# Fitting an antibody to the surface of ThiS

The site on ThiS, a thiamine biosynthesis protein from the Bacteroidota/Chlorobiota group, poses a mixed chemical problem. Hydrophobic side chains lie beside acids, lysines and exposed backbone, so a binder must cover the greasy parts without leaving buried polar groups unpaired.

The target sequence: MNIKINGEILELNEKTNLSEFVTHRLNGKEPRGIAVALNDMIIPKSKWNETILSENDNVEIVHAVQGG

The starting antibody Fv: VH: EVQLQQSGPVLVKPGASVKISCKASGYIFTSSILHWVRQSNGKSLEWIGRIDPGNDATSYKHNFKDKASLTVDKSSSTAYMELHSLTSEDSAVYYCARQLLGYWGQGTTLTVSS VL: QAVVTQESALTTSPGETVTLTCRSSTGAITEDDPVNWVQEKPDHLFTGLIAGTSFRLPGVPARFSGSLIGDKAALTITGAQTEDEAIYFCALATPDDTVFGGGTKLTVL

Folding the sequences together gives this model.
Amino acid sequence: MNIKINGEILELNEKTNLSEFVTHRLNGKEPRGIAVALNDMIIPKSKWNETILSENDNVEIVHAVQGG
Amino acid sequence: EVQLQQSGPVLVKPGASVKISCKASGYIFTSSILHWVRQSNGKSLEWIGRIDPGNDATSYKHNFKDKASLTVDKSSSTAYMELHSLTSEDSAVYYCARQLLGYWGQGTTLTVSS
Amino acid sequence: QAVVTQESALTTSPGETVTLTCRSSTGAITEDDPVNWVQEKPDHLFTGLIAGTSFRLPGVPARFSGSLIGDKAALTITGAQTEDEAIYFCALATPDDTVFGGGTKLTVL
Repeated sequence: MNIKINGEILELNEKTNLSEFVTHRLNGKEPRGIAVALNDMIIPKSKWNETILSENDNVEIVHAVQGG
Repeated sequence: EVQLQQSGPVLVKPGASVKISCKASGYIFTSSILHWVRQSNGKSLEWIGRIDPGNDATSYKHNFKDKASLTVDKSSSTAYMELHSLTSEDSAVYYCARQLLGYWGQGTTLTVSS
Repeated sequence: QAVVTQESALTTSPGETVTLTCRSSTGAITEDDPVNWVQEKPDHLFTGLIAGTSFRLPGVPARFSGSLIGDKAALTITGAQTEDEAIYFCALATPDDTVFGGGTKLTVL
């Protein structure tokens, strides 16, 4: 199935939850100072394990980097 | 820098249709879902709908399903909202917004006057 | 059908802590009901502050924070500044709809 991650199309070969997906994208690094928006709705970290990615989902990883 | 530049103000008669544009820059256009919102009489905000620029998928608030049509042109990084069968009740400032309503266009004033 | 209610106006002074609230007519706002906070400054200048109830959006000053307080969502400004004088809207988001509150006019004197 295909999803979008920060505007890039990514093919997933198996059923993937959001926790697995984010862990892989961060190379196992702690998800500090980020939010994950699924179809422009933030999914809280406590819900990542139960959130299954679907065909054509739009995923954005948003970093809370202070601009100044 | 993220920018959403909207088309200029419009004055039209009742029954007309108009097309408002929202040109995006400073980010990957297909990365974010775009929302359209209006503000009537400088007061309340109403959500109109959203579009995923990557696949053109749209969702509309029920009362706007027959009023608004959302499209995108990926080649120009521009989103469009066409408004149909306008009445004086549609006079408002219309905004596009992206990324969790974090970034907004400057607004497009629509005046429908007989 | 849902009505989202905010204080119509609040007054504070520079350096004070002020809390704006957001209530849904359909019941308590919980972690499953993400709330966004948006600031409107003069000349229709809109900027998002908070998304998903508590996530401070990029570039937003640290004095802004979002939380749940009892049955309501809240925006807290810790150490208000004169430039924080604005109208603040909350928005209750669902997959198919977004409902805005009526806005709170914050005056900083």

HC and LC mark the antibody's heavy and light chains, each numbered sequentially; residues with neither label belong to the target. Every structure and binding effect here is computed, not measured. Each trial mutates the reference, meaning the best design so far, and is compared with it.

## The loops around Asp40 and Ile42

Q: What is the predicted effect of LC Gly52 to Ser on binding?

A: Negative. This CDR-L2 glycine only grazes Ile42, whereas serine packs against it and hydrogen-bonds to its backbone. However, HC Arg50 loses its bond to the Asn39 backbone, HC Leu100 leaves Ala37, and LC Phe55 leaves Ile34. Even a small side chain seems to disturb the wider fit.

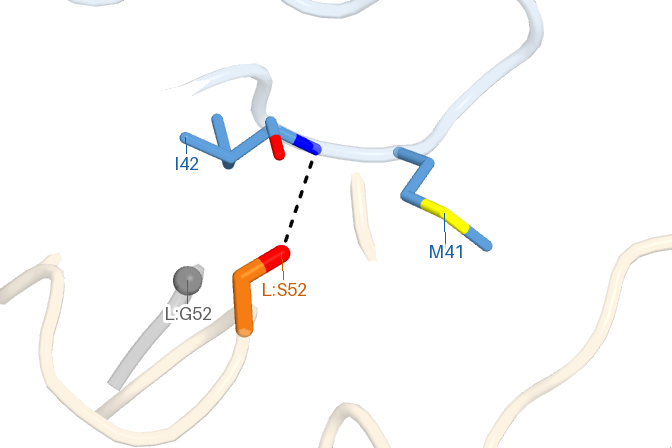
LC Gly52 to Ser near Met41 and Ile42, with the old side chain gray, the new one orange and target residues blue. Here and below, any dashes link polar atoms that lie close in one sampled model; the text follows the consensus of the predictions, so the two can differ.

Q: Does HC Leu100 to Pro leave predicted binding unchanged?

A: No, it falls sharply. In CDR-H3, leucine packs on Ala37, Asp40, Met41 and Ile42, and its backbone hydrogen-bonds to Asp40. The variant cannot be placed reliably on the target. Proline has less reach and no backbone NH, so it probably compromises both roles.

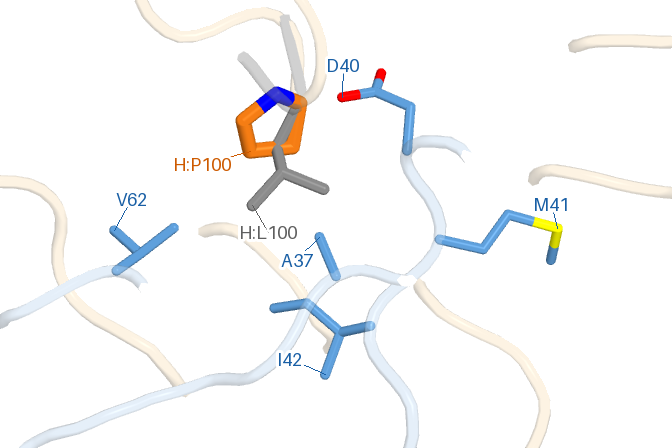
HC Leu100 to Pro, overlaid on the reference pose near Ala37, Asp40, Met41 and Ile42.

Q: What does LC Gly52 to Leu do to modelled binding?

A: It weakens binding greatly. Glycine's light touch on Ile42 gives way to an uncertain binding arrangement. Together with the serine result, this suggests there is little room for a side chain here.

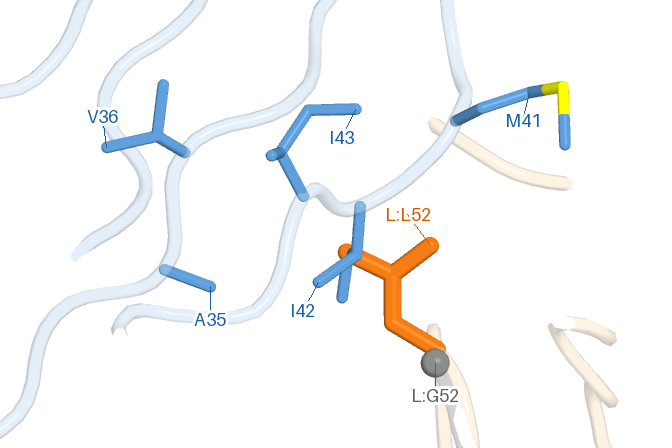
LC Gly52 to Leu, overlaid on the reference pose near Ala35, Met41 and Ile42.

## The heavy-chain loops and the Val62 patch

Q: What is the computed effect of HC Gly54 to Arg?

A: Strongly negative. The CDR-H2 glycine just brushes Lys4, and the variant has no dependable pose. Arginine may put unwelcome positive charge near that lysine, or the loop may need glycine's flexibility.

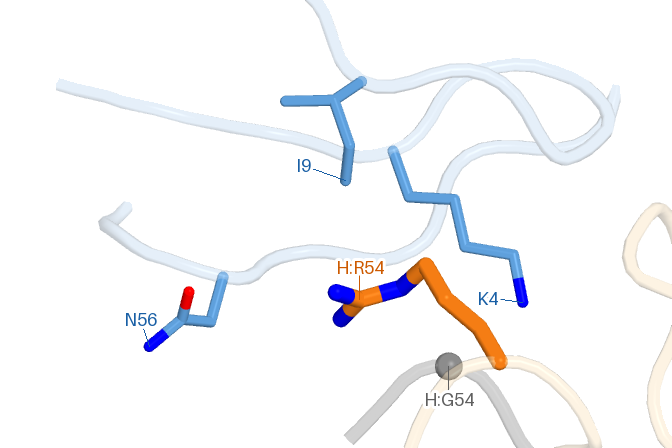
HC Gly54 to Arg beside Lys4, Ile9 and Asn56.

Q: Does HC Leu101 to Ala leave modelled binding unchanged?

A: No, it drops steeply, and the placement becomes uncertain. This leucine hardly meets Asp40, so target contacts do not explain the loss. It may support CDR-H3 from within the antibody.

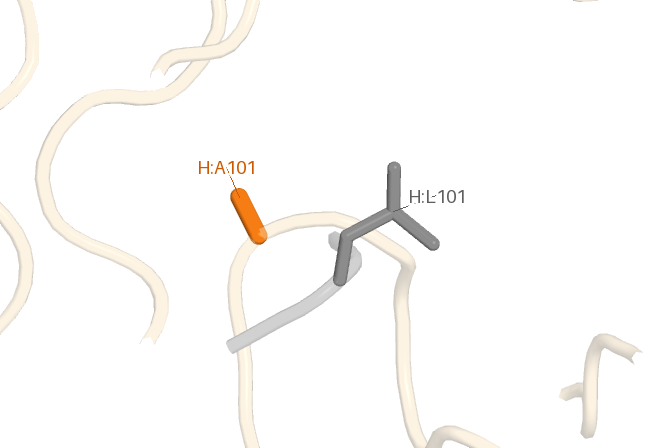
HC Leu101 to Ala, overlaid on the reference pose, with no target residue close enough to draw.

Q: What do HC Ser31 to Leu and LC Phe55 to Glu together do to predicted binding?

A: They weaken it greatly, leaving no trustworthy pose. The CDR-H1 serine packs on Asn6 and bonds through its backbone to Asn58. The CDR-L2 phenylalanine covers Ile34, Ala35, Ile42, Val62 and Ala64. A charge on that hydrophobic patch is a plausible culprit, but neither mutation is tested alone.

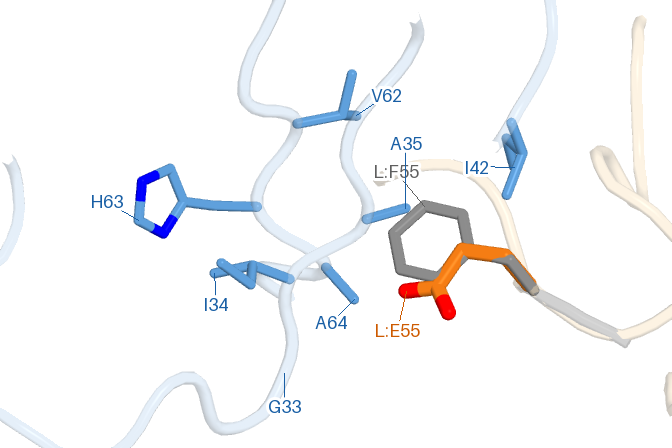
LC Phe55 to Glu, overlaid on the reference pose near Ile34, Ala35, Ile42, Val62 and Ala64.

## CDR-H2 opposite Lys4 and Asn56

Q: What is the expected effect of HC Asp52 to Asn?

A: Negative. Aspartate forms a salt bridge with Lys4, while the asparagine variant cannot be positioned with confidence. Asparagine is similar in size but neutral, which suggests that the charge matters.

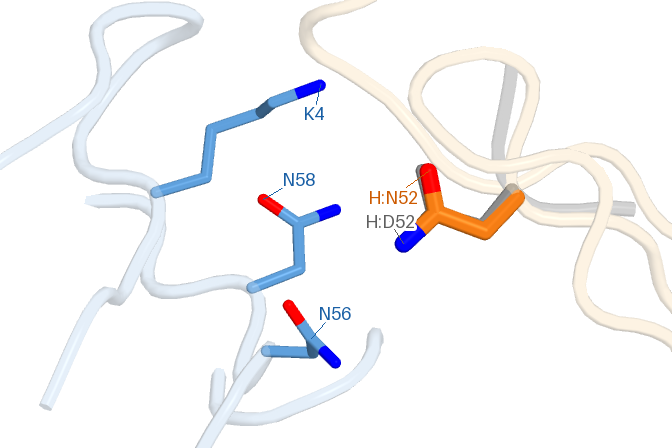
HC Asp52 to Asn near Lys4, Asn56 and Asn58.

Q: Do HC Ile28 to Val and HC Asp52 to Glu together leave predicted binding unchanged?

A: No, it goes down, and the pose is unsettled. The CDR-H1 isoleucine only skims Asn6 and Gly7. Glutamate retains aspartate's charge but may be too long to pair well with Lys4, although the valine could also contribute to the loss.

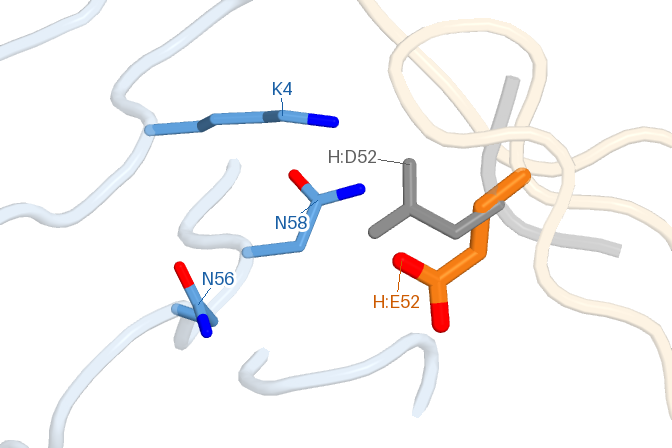
HC Asp52 to Glu near Lys4, Asn56 and Asn58.

Q: What does HC Asn55 to Leu do to computed binding?

A: Nothing notable; it holds steady. Leucine packs on Asn56, which asparagine only grazes, and LC Pro58 gains contact with Val65. Hydrophobic packing against a polar side chain may offer little, and the starting design remains the reference.

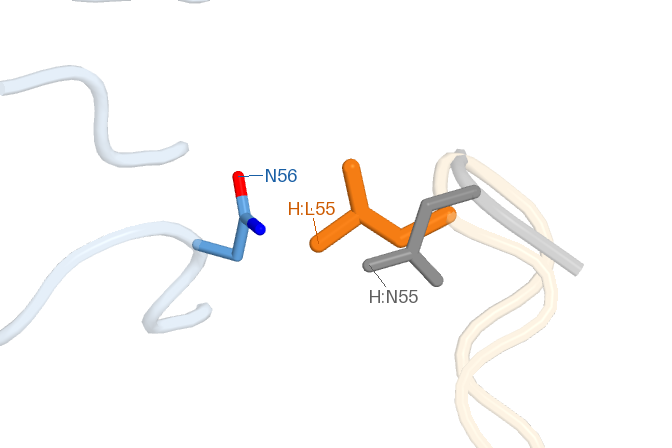
HC Asn55 to Leu beside Asn56.

## The stretch from Asp40 to Ile42 and the Glu60 strand

Q: What is the predicted effect of LC Pro34 to Arg?

A: Neutral. The CDR-L1 proline packs on Met41. Arginine keeps that contact, packs on Ile42 and hydrogen-bonds to its backbone, but LC Pro95 loses touch with Met41. Gain and loss may cancel, and the mutation is not kept.

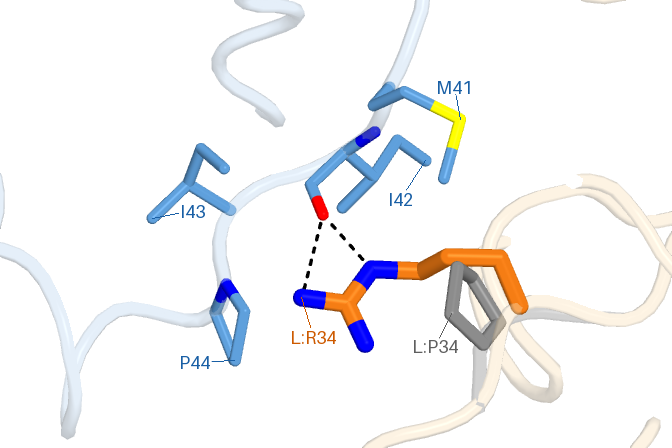
LC Pro34 to Arg beside Met41, Ile42, Ile43 and Pro44.

Q: Does HC Gln99 to Gly leave expected binding unchanged?

A: No, it falls a long way, with no reliable placement. This CDR-H3 glutamine hydrogen-bonds to Glu60 and packs on Val62. Glycine has no side chain for either job and may also loosen the loop.

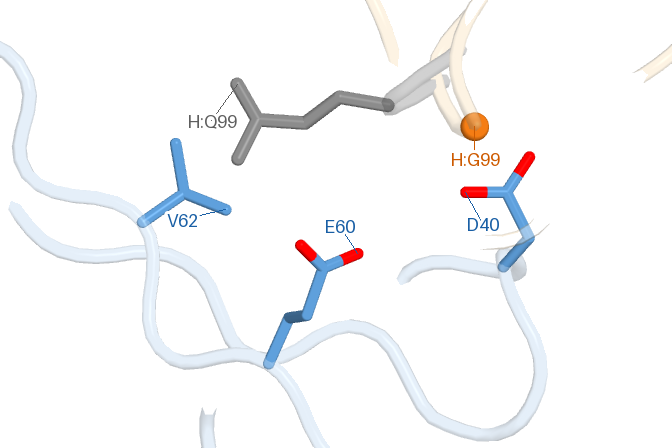
HC Gln99 to Gly, overlaid on the reference pose near Asp40, Glu60 and Val62.

Q: What does LC Arg56 to Pro do to modelled binding?

A: It leaves binding about level. Old and new residues alike make only glancing contact with Ala64, so this CDR-L2 position seems peripheral. The reference stands.

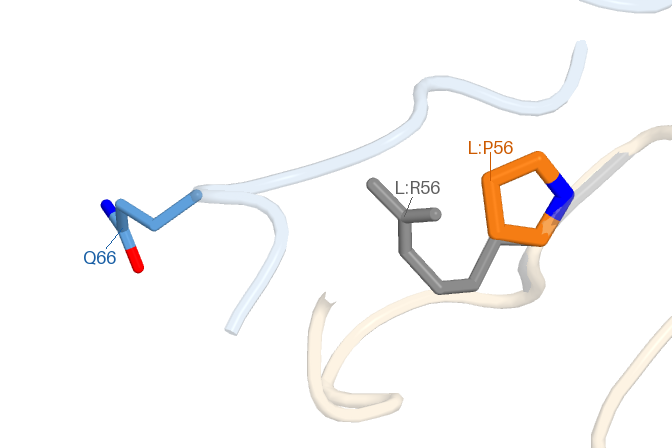
LC Arg56 to Pro near Gln66.

Q: How does HC Leu100 to Tyr affect predicted binding?

A: Negatively. Tyrosine still packs on Ala37, Asp40 and Ile42 and adds a hydrogen bond to Glu60. But the Met41 contact and the backbone bond to Asp40 disappear, as does HC Ser32's bond to Glu60. The bulky ring appears to disrupt more pairing than it adds.

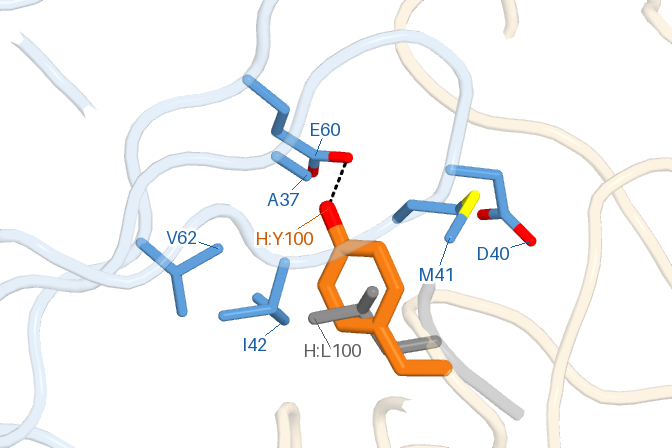
HC Leu100 to Tyr among Ala37, Asp40, Ile42 and Glu60.

Q: Do HC Leu100 to Met and LC Ser54 to Asp together leave computed binding unchanged?

A: No, it goes up, and this pair enters the reference. Methionine gives up the Met41 contact but keeps the packing on Ala37, Asp40 and Ile42, along with the backbone bond to Asp40. Its flexible, unbranched chain may fit more easily. LC position 54, in CDR-L2, has no lasting target contact before or after. The contacts do not explain the gain, and neither mutation can be credited alone.

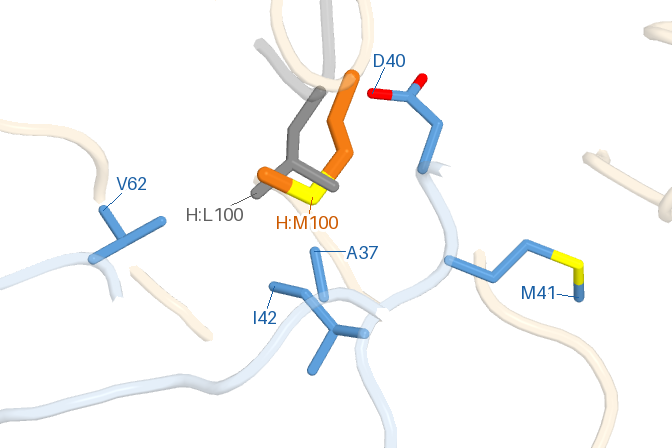
HC Leu100 to Met among Ala37, Asp40, Met41 and Ile42.

## The Lys4 strand and the loops flanking Ile42

Q: What does HC Asn55 to Tyr do to predicted binding?

A: It strengthens binding, and the mutation is carried forward. Where asparagine scarcely reaches Asn56, tyrosine packs on Lys4, Ile9 and Asn56. Its long, flat side chain probably helps by covering Ile9 and the hydrocarbon stem of Lys4, which leucine did not.

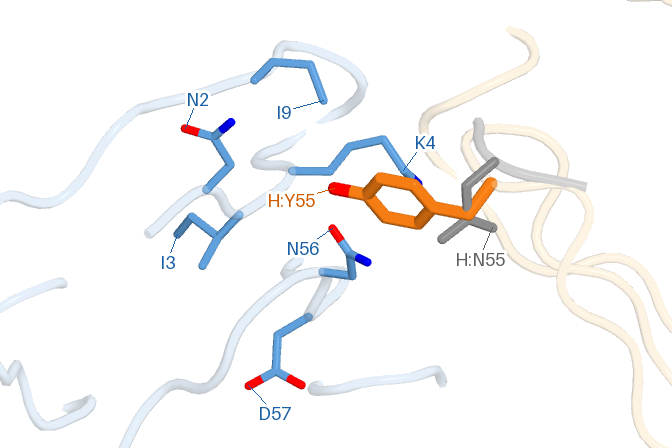
HC Asn55 to Tyr beside Lys4, Ile9 and Asn56.

Q: What is the modelled effect of LC Thr53 to Ile?

A: Neutral. Neither residue at this CDR-L2 position engages the target consistently. LC Phe55 loses its packing on Ile42, apparently at little cost, and threonine stays in the reference.

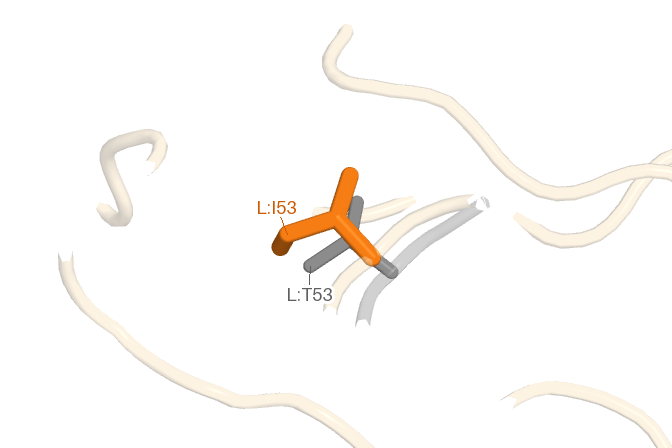
LC Thr53 to Ile, with no target residue close enough to draw.

Q: Do HC Gln99 to Pro and HC Met100 to Leu together leave predicted binding unchanged?

A: No, it drops sharply. In this reference, glutamine both packs on and hydrogen-bonds to Glu60; proline merely brushes Asp40. Leucine retains only Ile42, losing methionine's packing on Ala37 and Asp40 and the backbone bond to Asp40. HC Ser31 also loses its backbone bond to Asn58. Since leucine made those Ala37 and Asp40 contacts earlier, distortion by proline is the likelier cause, though it is not isolated.

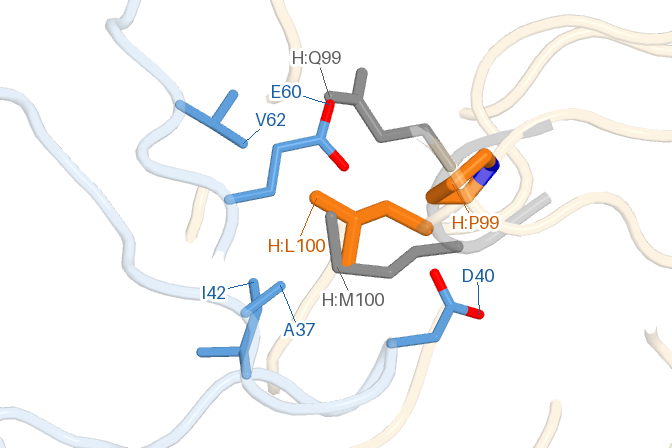
HC Gln99 to Pro and HC Met100 to Leu near Ala37, Asp40, Ile42 and Glu60.

Q: What does LC Pro34 to Asn do to expected binding?

A: It strengthens binding and joins the reference. Asparagine keeps proline's packing on Met41 and adds a hydrogen bond to the Ile42 backbone. Arginine made such a bond too, but the compact amide leaves LC Pro95 on Met41, which may explain the difference.

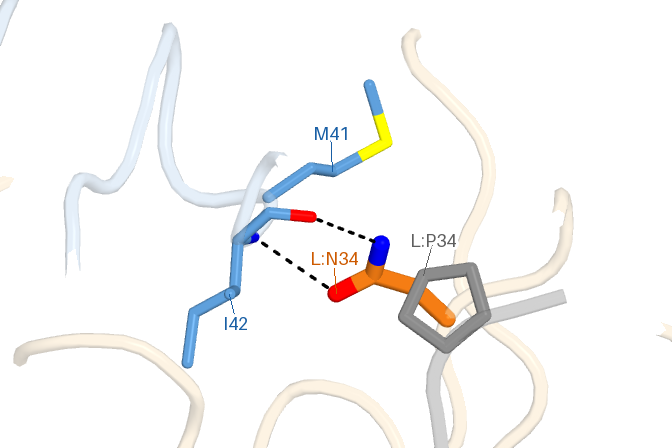
LC Pro34 to Asn beside Met41 and Ile42.

## The whole interface

The best design combines HC Asn55 to Tyr, HC Leu100 to Met, LC Pro34 to Asn and LC Ser54 to Asp. Its interface is modelled with confidence, and it is predicted to bind far better than the start.

Its sequence: VH: EVQLQQSGPVLVKPGASVKISCKASGYIFTSSILHWVRQSNGKSLEWIGRIDPGYDATSYKHNFKDKASLTVDKSSSTAYMELHSLTSEDSAVYYCARQMLGYWGQGTTLTVSS VL: QAVVTQESALTTSPGETVTLTCRSSTGAITEDDNVNWVQEKPDHLFTGLIAGTDFRLPGVPARFSGSLIGDKAALTITGAQTEDEAIYFCALATPDDTVFGGGTKLTVL

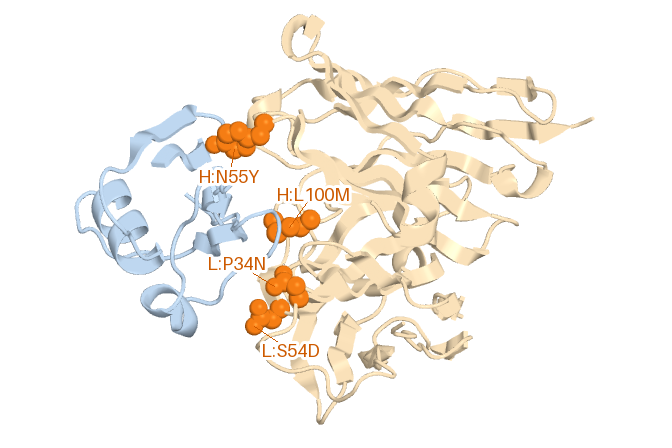
The final complex, with the target pale blue, the binder pale orange and side chains that differ from the start as orange spheres.

Around Lys4, the predictions favor a short acid at HC position 52 for the salt bridge and tyrosine at HC position 55, which covers Ile9 and also bonds to the Lys4 backbone in the final model. The target's acids call for polar partners: HC Ser32 and HC Gln99 for Glu60, and HC His35 and the backbone of HC position 100 for Asp40. LC Asp32 pairs with Lys47.

For the hydrophobic surface, the models favor a flexible nonpolar side chain at HC position 100, with methionine tested only alongside LC Asp54, and retain LC Phe55 over Ala35, Ile42, Val62 and Ala64. A small amide at LC position 34 suits the Ile42 backbone while sharing Met41 with LC Pro95.

The predictions argue for keeping LC Gly52, HC Gly54 and HC Leu101 despite their slight contacts. They disfavor proline or tyrosine at HC position 100, removing the HC Gln99 side chain, neutralizing HC Asp52 and, less certainly, placing charge at LC position 55. Above all, they favor new contacts that leave the existing hydrogen bonds intact.